The nanobody covered a largely helical surface of a winged helix-turn-helix transcriptional regulator from a Nanoarchaeota archaeon, running from the protein's N-terminal segment to a long helical stretch late in the chain.

Target sequence: MEENDQSVFVEVFGDNPVIKILDVMISGRGFDYSKADLVRCANISMATVNRELPKLIEKGIIKYTRKIGKAKLYVLNYDSSIAHDIVKLRNTIINDIINREFGSEVKPIELEPVEQKVAVAH

Starting nanobody: QVQLQESGGGLVQAGGSLRLSCAASGRTDILEGTGWFRQAPGKEREFVTAIDTFIGDTNYADSVKGRFTISRDNAKNTAYLQMNSLKPEDTAVYYCAGIKEDIGSNGRIVYYWGQGTQVTVSS

Here is the predicted structure of the unmutated complex.
């Protein structure tokens, strides 16, 4: 499996089923997901989804939204303070990357940023 | 494709205020956040502030905390930057950017840049 295909969230917290389910739902904000969608998008087995998703629902991190045909759909529960703080934690990781690229003089050792030339009109 | 258009720049006296707007169009559903960056003459582009699309979480550069406020109108796909207590050192071209993580790129963060709007703060 190509390591370049991991999100920063999975990279920091680990390649495990719970983290991958959360990563899919945080990245796809505005969409709800079936179990089959989670199998495909999170690259985990249906058995794993059936084991882990009920735990996340019980904790209020994920909630049921609606049914389309026989498929139940689920979404990250933004009313949950736990889910809210998980998203903030991901945002902190993203903000660290932004600050490295466009921030102050403090630089980690042995990283070479990609330089981007900006065209200036006039 | 995602397009961003800044407006609201101009000339203002030190201590004054300006409000910038960033209207997003096209594939805006892919954006995870919206940010403001600025570039003064002869300097590198620097981060100013950003807001998360869903939870509204904000982050500010230390140089603008307490003076600048970012907000978002989700119905209009528009972000706003309220700039108060402006200083001559705030003079720059201000760029709006749509922000998205893209696992398929080595950069990991994709920026969808606007064209920029000039803010000039005179003494």

Residues were numbered sequentially along each chain, without an antibody numbering scheme. At the outset, the binder's framework met target I98 and F102, CDR2 reached from target R29 to N95, and CDR3 lay against target S7, V8 and I94. All structures and outcomes were computed, and none was checked by experiment. Each variant was built on the working design, the best so far, and compared with it.

The first variant carried F54L in CDR2, where the phenylalanine had rested against target R29, G30 and Y78. The modelled interaction grew stronger, and this became the working design. Leucine kept R29 and Y78 and reached target I26 and V87, although binder I55 lost touch with Y78. A branched aliphatic side chain probably fitted this partly hydrophobic recess better than a flat ring.

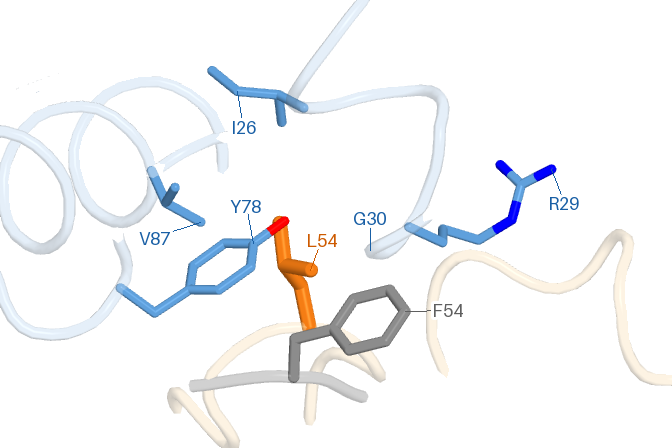
F54L beside target I26, R29, G30, Y78 and V87, with the old side chain gray, the new one orange and target residues blue. Each close-up shows one of several predicted models, with close polar atoms joined by dashes; the text follows the consensus of the predictions, so the two can differ.

In D52Q/G104R/Y111S, the binder's aspartate had hydrogen-bonded to target N91, the glycine had grazed target D5, and the tyrosine had contacted target I98, E101 and F102. Computed binding fell sharply. The variant could not be placed reliably on the target, leaving no contacts to interpret. Losing a charge and an aromatic ring together may have been costly, but the three effects could not be separated.

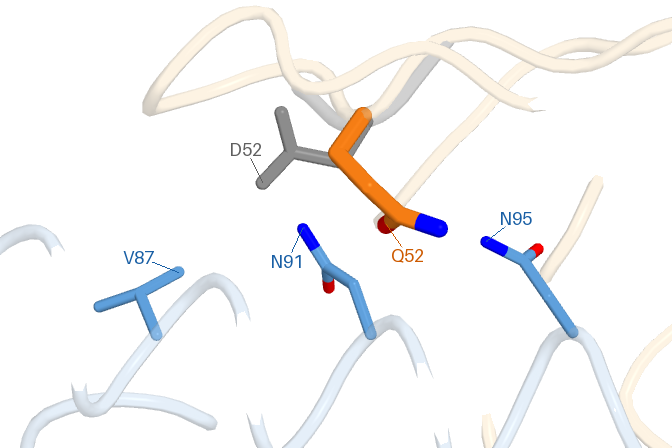
D52Q near target V87, N91 and N95, with the variant laid onto the earlier design's pose.

G33F/I103R/N106P changed a CDR1 glycine with no consistent partner, a CDR3 isoleucine lying against target D5 and S7, and an asparagine at the fringe of target E11. Computed binding went up, and all three mutations were carried forward. F33 covered target N91 and I94, R103 formed a salt bridge with target D23 and a hydrogen bond to S27, and P106 settled against target Q6 and S7. Added burial and charge pairing plausibly outweighed a few contacts lost at N91 and I98, though no single mutation could be credited.

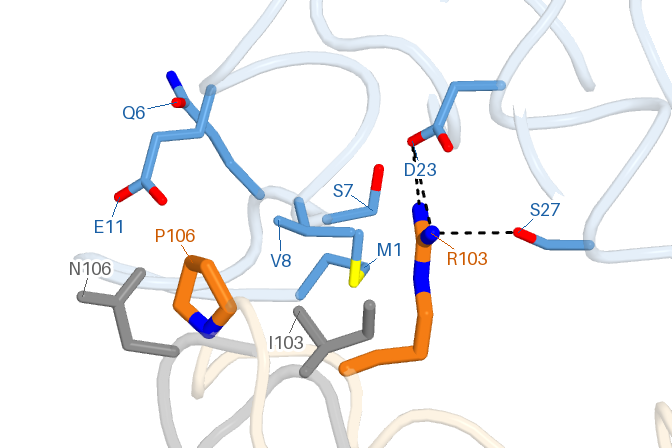
I103R and N106P with target Q6, S7, V8, E11, D23 and S27.

N59Q lengthened a CDR2 side chain that touched target N95. The mutation was predicted to be harmless but brought no gain, so it was not kept. Glutamine met the same residue, suggesting that the extra methylene found nothing new to engage.

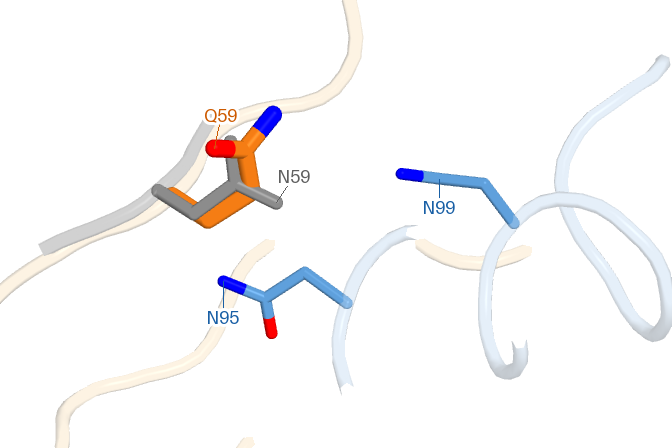
N59Q beside target N95 and N99.

N59D/I99V/Y111M altered that position again, along with binder I99, which touched target I98, and Y111, which hydrogen-bonded to target E101 and leaned on F102. The modelled interaction became much weaker. The new residues still reached N95, I98 and F102, respectively, but the bond to E101 disappeared, as did contacts made by binder R45 and D57. Removing the tyrosine hydroxyl and shortening I99 may have loosened this hydrophobic patch, and the new charge could also have contributed.

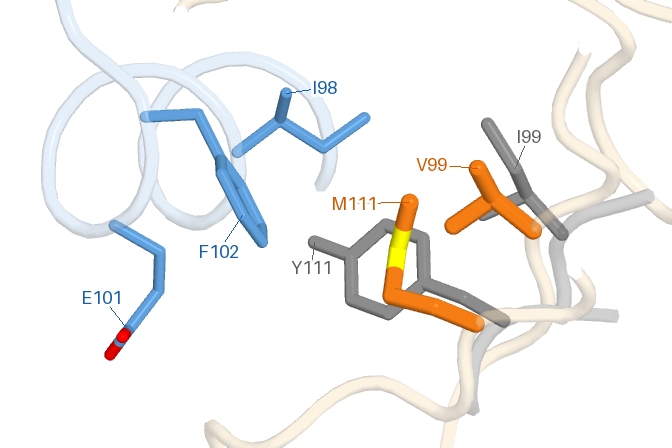
Y111M and I99V with target I98, E101 and F102.

Three CDR3 residues were replaced in G104S/P106R/R108S: the glycine had skimmed target N4, D5 and Q6, the proline had lain against Q6 and S7, and the arginine had no regular partner. Computed binding held level, and the working design stayed. Binder S104 remained peripheral, R106 touched Q6, and S108 made no lasting contact. This part of the loop appeared exposed enough to accept varied side chains.

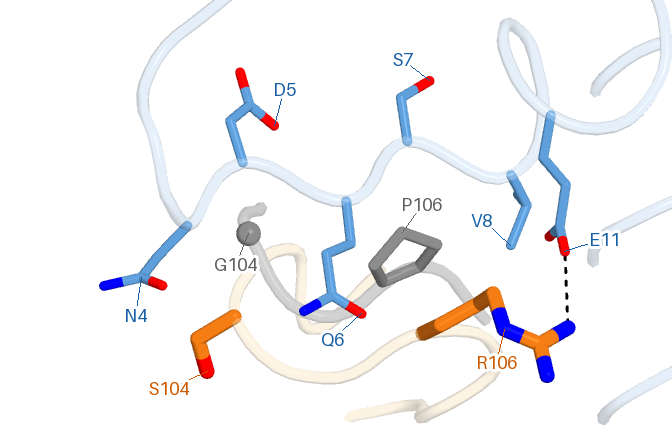
P106R and G104S alongside target N4, D5, Q6, S7, V8 and E11.

F33L/L54G/R103G shrank three binder side chains, which had engaged target N91 and I94, target R29, Y78 and V87, and target D23 and S27, respectively. The combination was predicted to be harmful. All three replacements made only glancing contact, and the salt bridge to D23 was gone. Reduced burial and lost charge pairing were the likely causes, in unknown proportions.

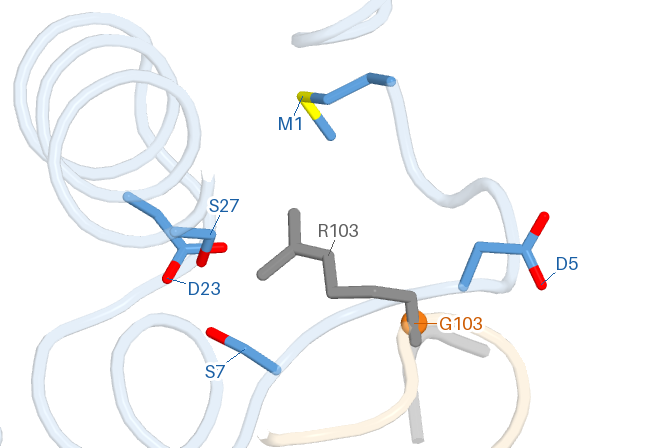
R103G with target D5, S7, D23 and S27.

In T53Y/I55H/R103H, the threonine had hydrogen-bonded to target R29, the isoleucine had nestled among target Y78, H84, V87 and K88, and the arginine had held D23 and S27. Computed binding went down. Y53 merely leaned on R29, H55 retained only Y78, and H103 turned to target Q6 and S7. Binder D52 also lost its salt bridge to R29. New backbone hydrogen bonds from CDR1 to R29 apparently could not repay the lost packing and ion pairs.

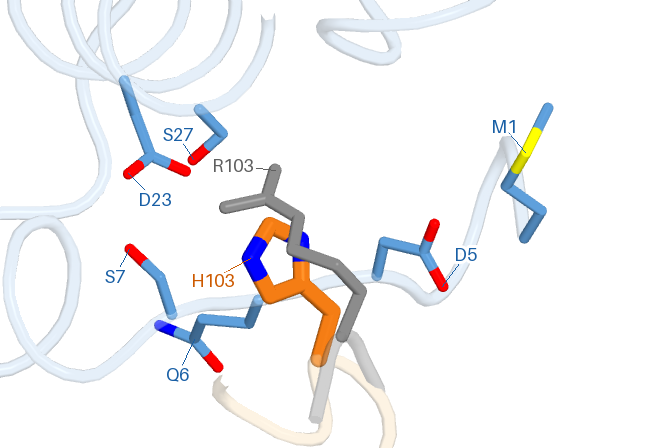
R103H with target D5, Q6, S7, D23 and S27.

I55P changed only the isoleucine seated among target Y78, H84, V87 and K88. A weaker modelled interaction resulted. Proline kept Y78 and H84 but lost the other two, and binder E32 and T53 lost hydrogen bonds to target R29, despite new bonds from D52 and D57 elsewhere. The compact ring probably filled the site less well, and its constrained backbone may have disturbed CDR2.

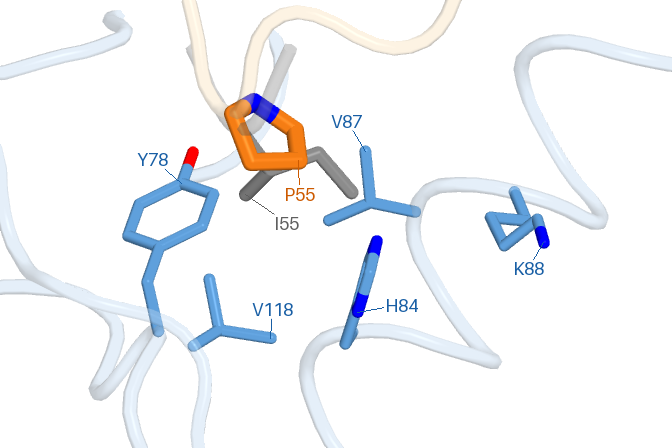
I55P among target Y78, H84, V87 and K88.

F33H/T53S/R103W replaced the binder's partners for target N91 and I94, for R29, and for D23 and S27. These mutations together were predicted to be harmful. Serine preserved the hydrogen bond to R29, but histidine lost I94, and tryptophan lay against target S7, D23 and S27 without the arginine's polar bonds. Binder E32 also lost its salt bridge to target R90. Bulk seemed a poor substitute for charge beside D23, although the more polar ring at position 33 could equally have mattered.

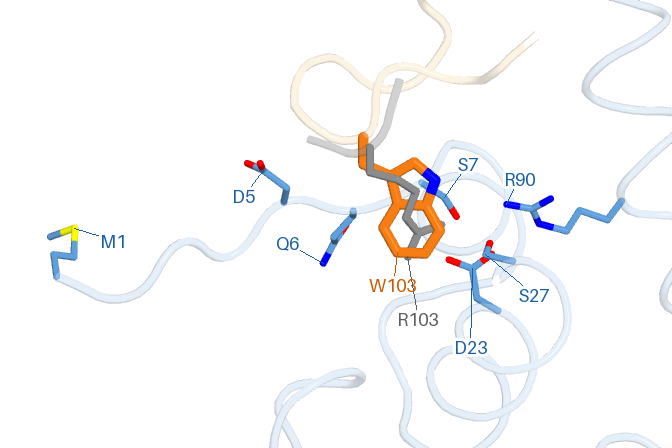
R103W with target S7, D23, S27 and R90.

P106I exchanged the proline resting on target Q6 and S7 for a branched side chain. Computed binding was essentially unchanged, and the proline was retained. Isoleucine additionally reached target V8 and E11, so the broader contact brought no evident benefit, perhaps because the N-terminal segment offered only a shallow surface.

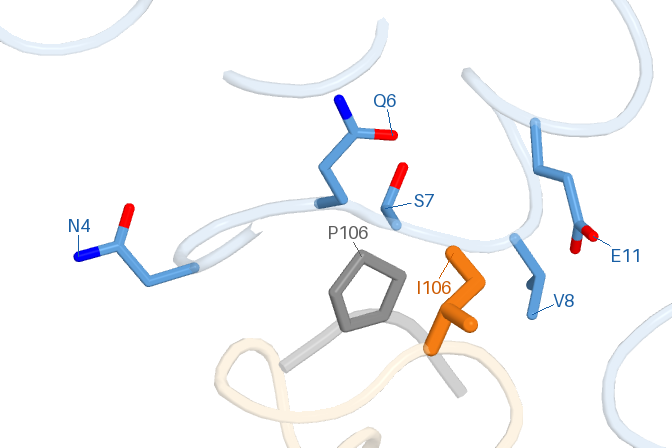
P106I against target Q6, S7, V8 and E11.

Y111L removed the tyrosine that hydrogen-bonded to target E101 and contacted F102. The modelled interaction weakened. Leucine still touched F102, but the binder shifted, forming backbone hydrogen bonds to target Q116 and V118 while its R45 left F102 and its I109 left I94. Since serine and methionine here had also accompanied predicted losses, tyrosine's pairing of ring and hydroxyl probably helped to fix the pose.

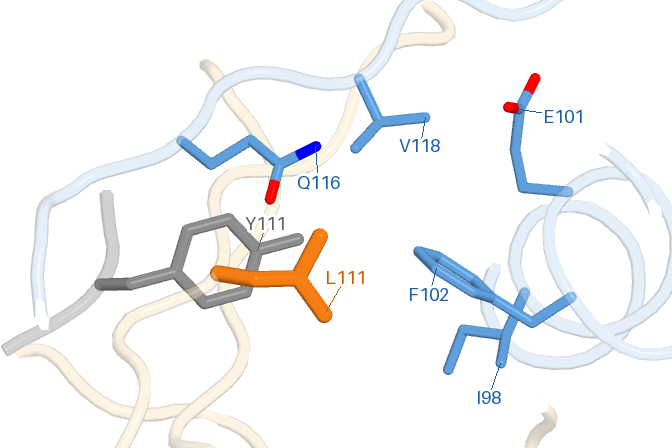
Y111L with target I98, E101, F102, Q116 and V118.

N59E/G104Q/P106V revisited the binder residues beside target N95, at the edge of N4 to Q6, and against Q6 and S7. The set was predicted to be neutral and was not adopted. E59 still touched N95, Q104 only brushed Q6, and V106 contacted Q6, V8 and E11, with a backbone hydrogen bond to Q6. Glutamate's acceptance suggested that negative charge at position 59 did not by itself explain the loss with N59D/I99V/Y111M.

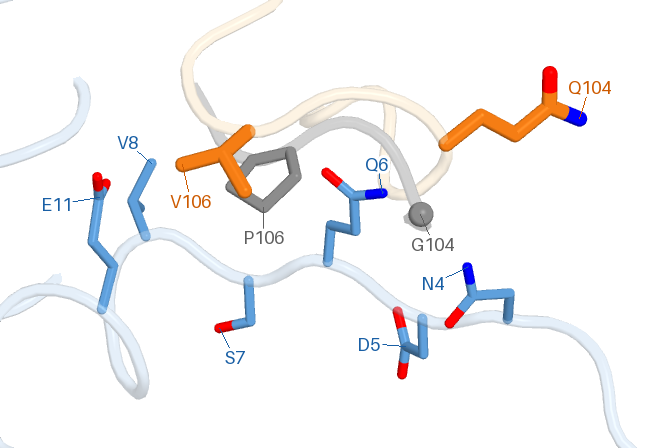
P106V and G104Q alongside target N4, D5, Q6, S7, V8 and E11.

G104I added bulk where the binder's glycine had passed close to target N4, D5 and Q6. The modelled interaction neither strengthened nor weakened appreciably, so glycine stayed. Isoleucine hardly reached N4 and Q6, consistent with a side chain facing mostly into solvent.

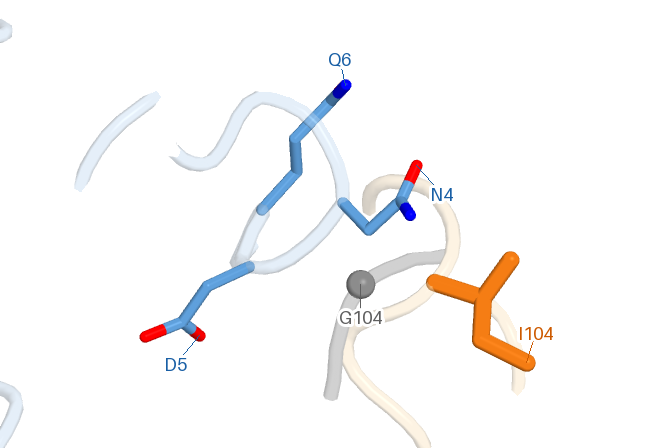
G104I near target N4, D5 and Q6.

D52T/P106V/G107M replaced the aspartate paired with target R29 and touching N91, the proline on target Q6 and S7, and a glycine just within reach of target V8 and I97. Computed binding dropped steeply. The pose moved, T52 kept N91 but lost the salt bridge, and neither V106 nor M107 held a stable contact. Because valine had been tolerated earlier, the likelier causes were the missing charge or a methionine crowding the CDR3 turn.

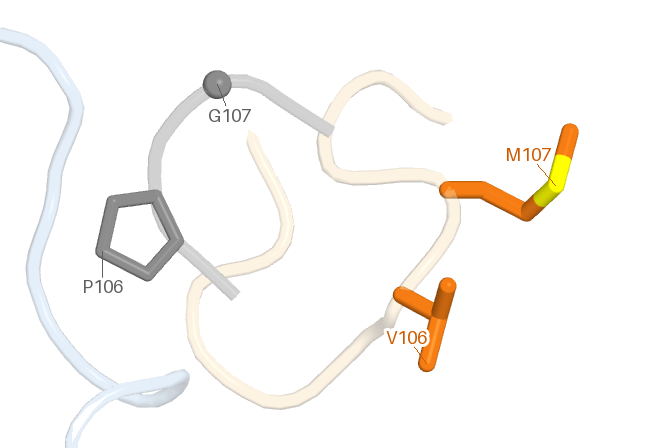
P106V and G107M, with the earlier binder laid onto the new pose and no target residue close enough to be drawn.

The best design overall was therefore the third variant, carrying G33F/F54L/I103R/N106P. Its predicted binding was far stronger than that of the starting nanobody, and its interface was modelled with confidence.

Final nanobody: QVQLQESGGGLVQAGGSLRLSCAASGRTDILEFTGWFRQAPGKEREFVTAIDTLIGDTNYADSVKGRFTISRDNAKNTAYLQMNSLKPEDTAVYYCAGIKEDRGSPGRIVYYWGQGTQVTVSS

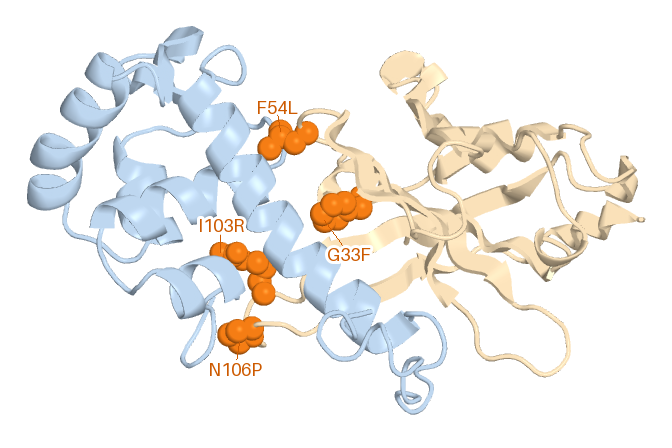
The final complex, with the target pale blue, the binder pale orange and side chains that differ from the start shown as orange spheres.

Taken together, the predictions favored hydrophobic coverage of the target's long helical stretch, flanked by complementary charges. Target I98 and F102 were enclosed by binder F37, R45, F47, I99 and W113, with tyrosine preferred at position 111, where it also bonded to target E101. The patch around target Y78 and V87 suited branched aliphatic residues, L54 and I55, while F33 covered target N91 and I94. Binder D52 paired with target R29, binder E32 and E101 with target R90, and binder R103 with target D23, although support for F33, D52 and R103 came only from combined mutations. Binder positions 59, 104, 106 and 108 accepted several substitutions with little to gain. The predictions argued against stripping side chains from the hydrophobic patches, placing proline at position 55, replacing Y111, or giving up the charges at positions 52 and 103.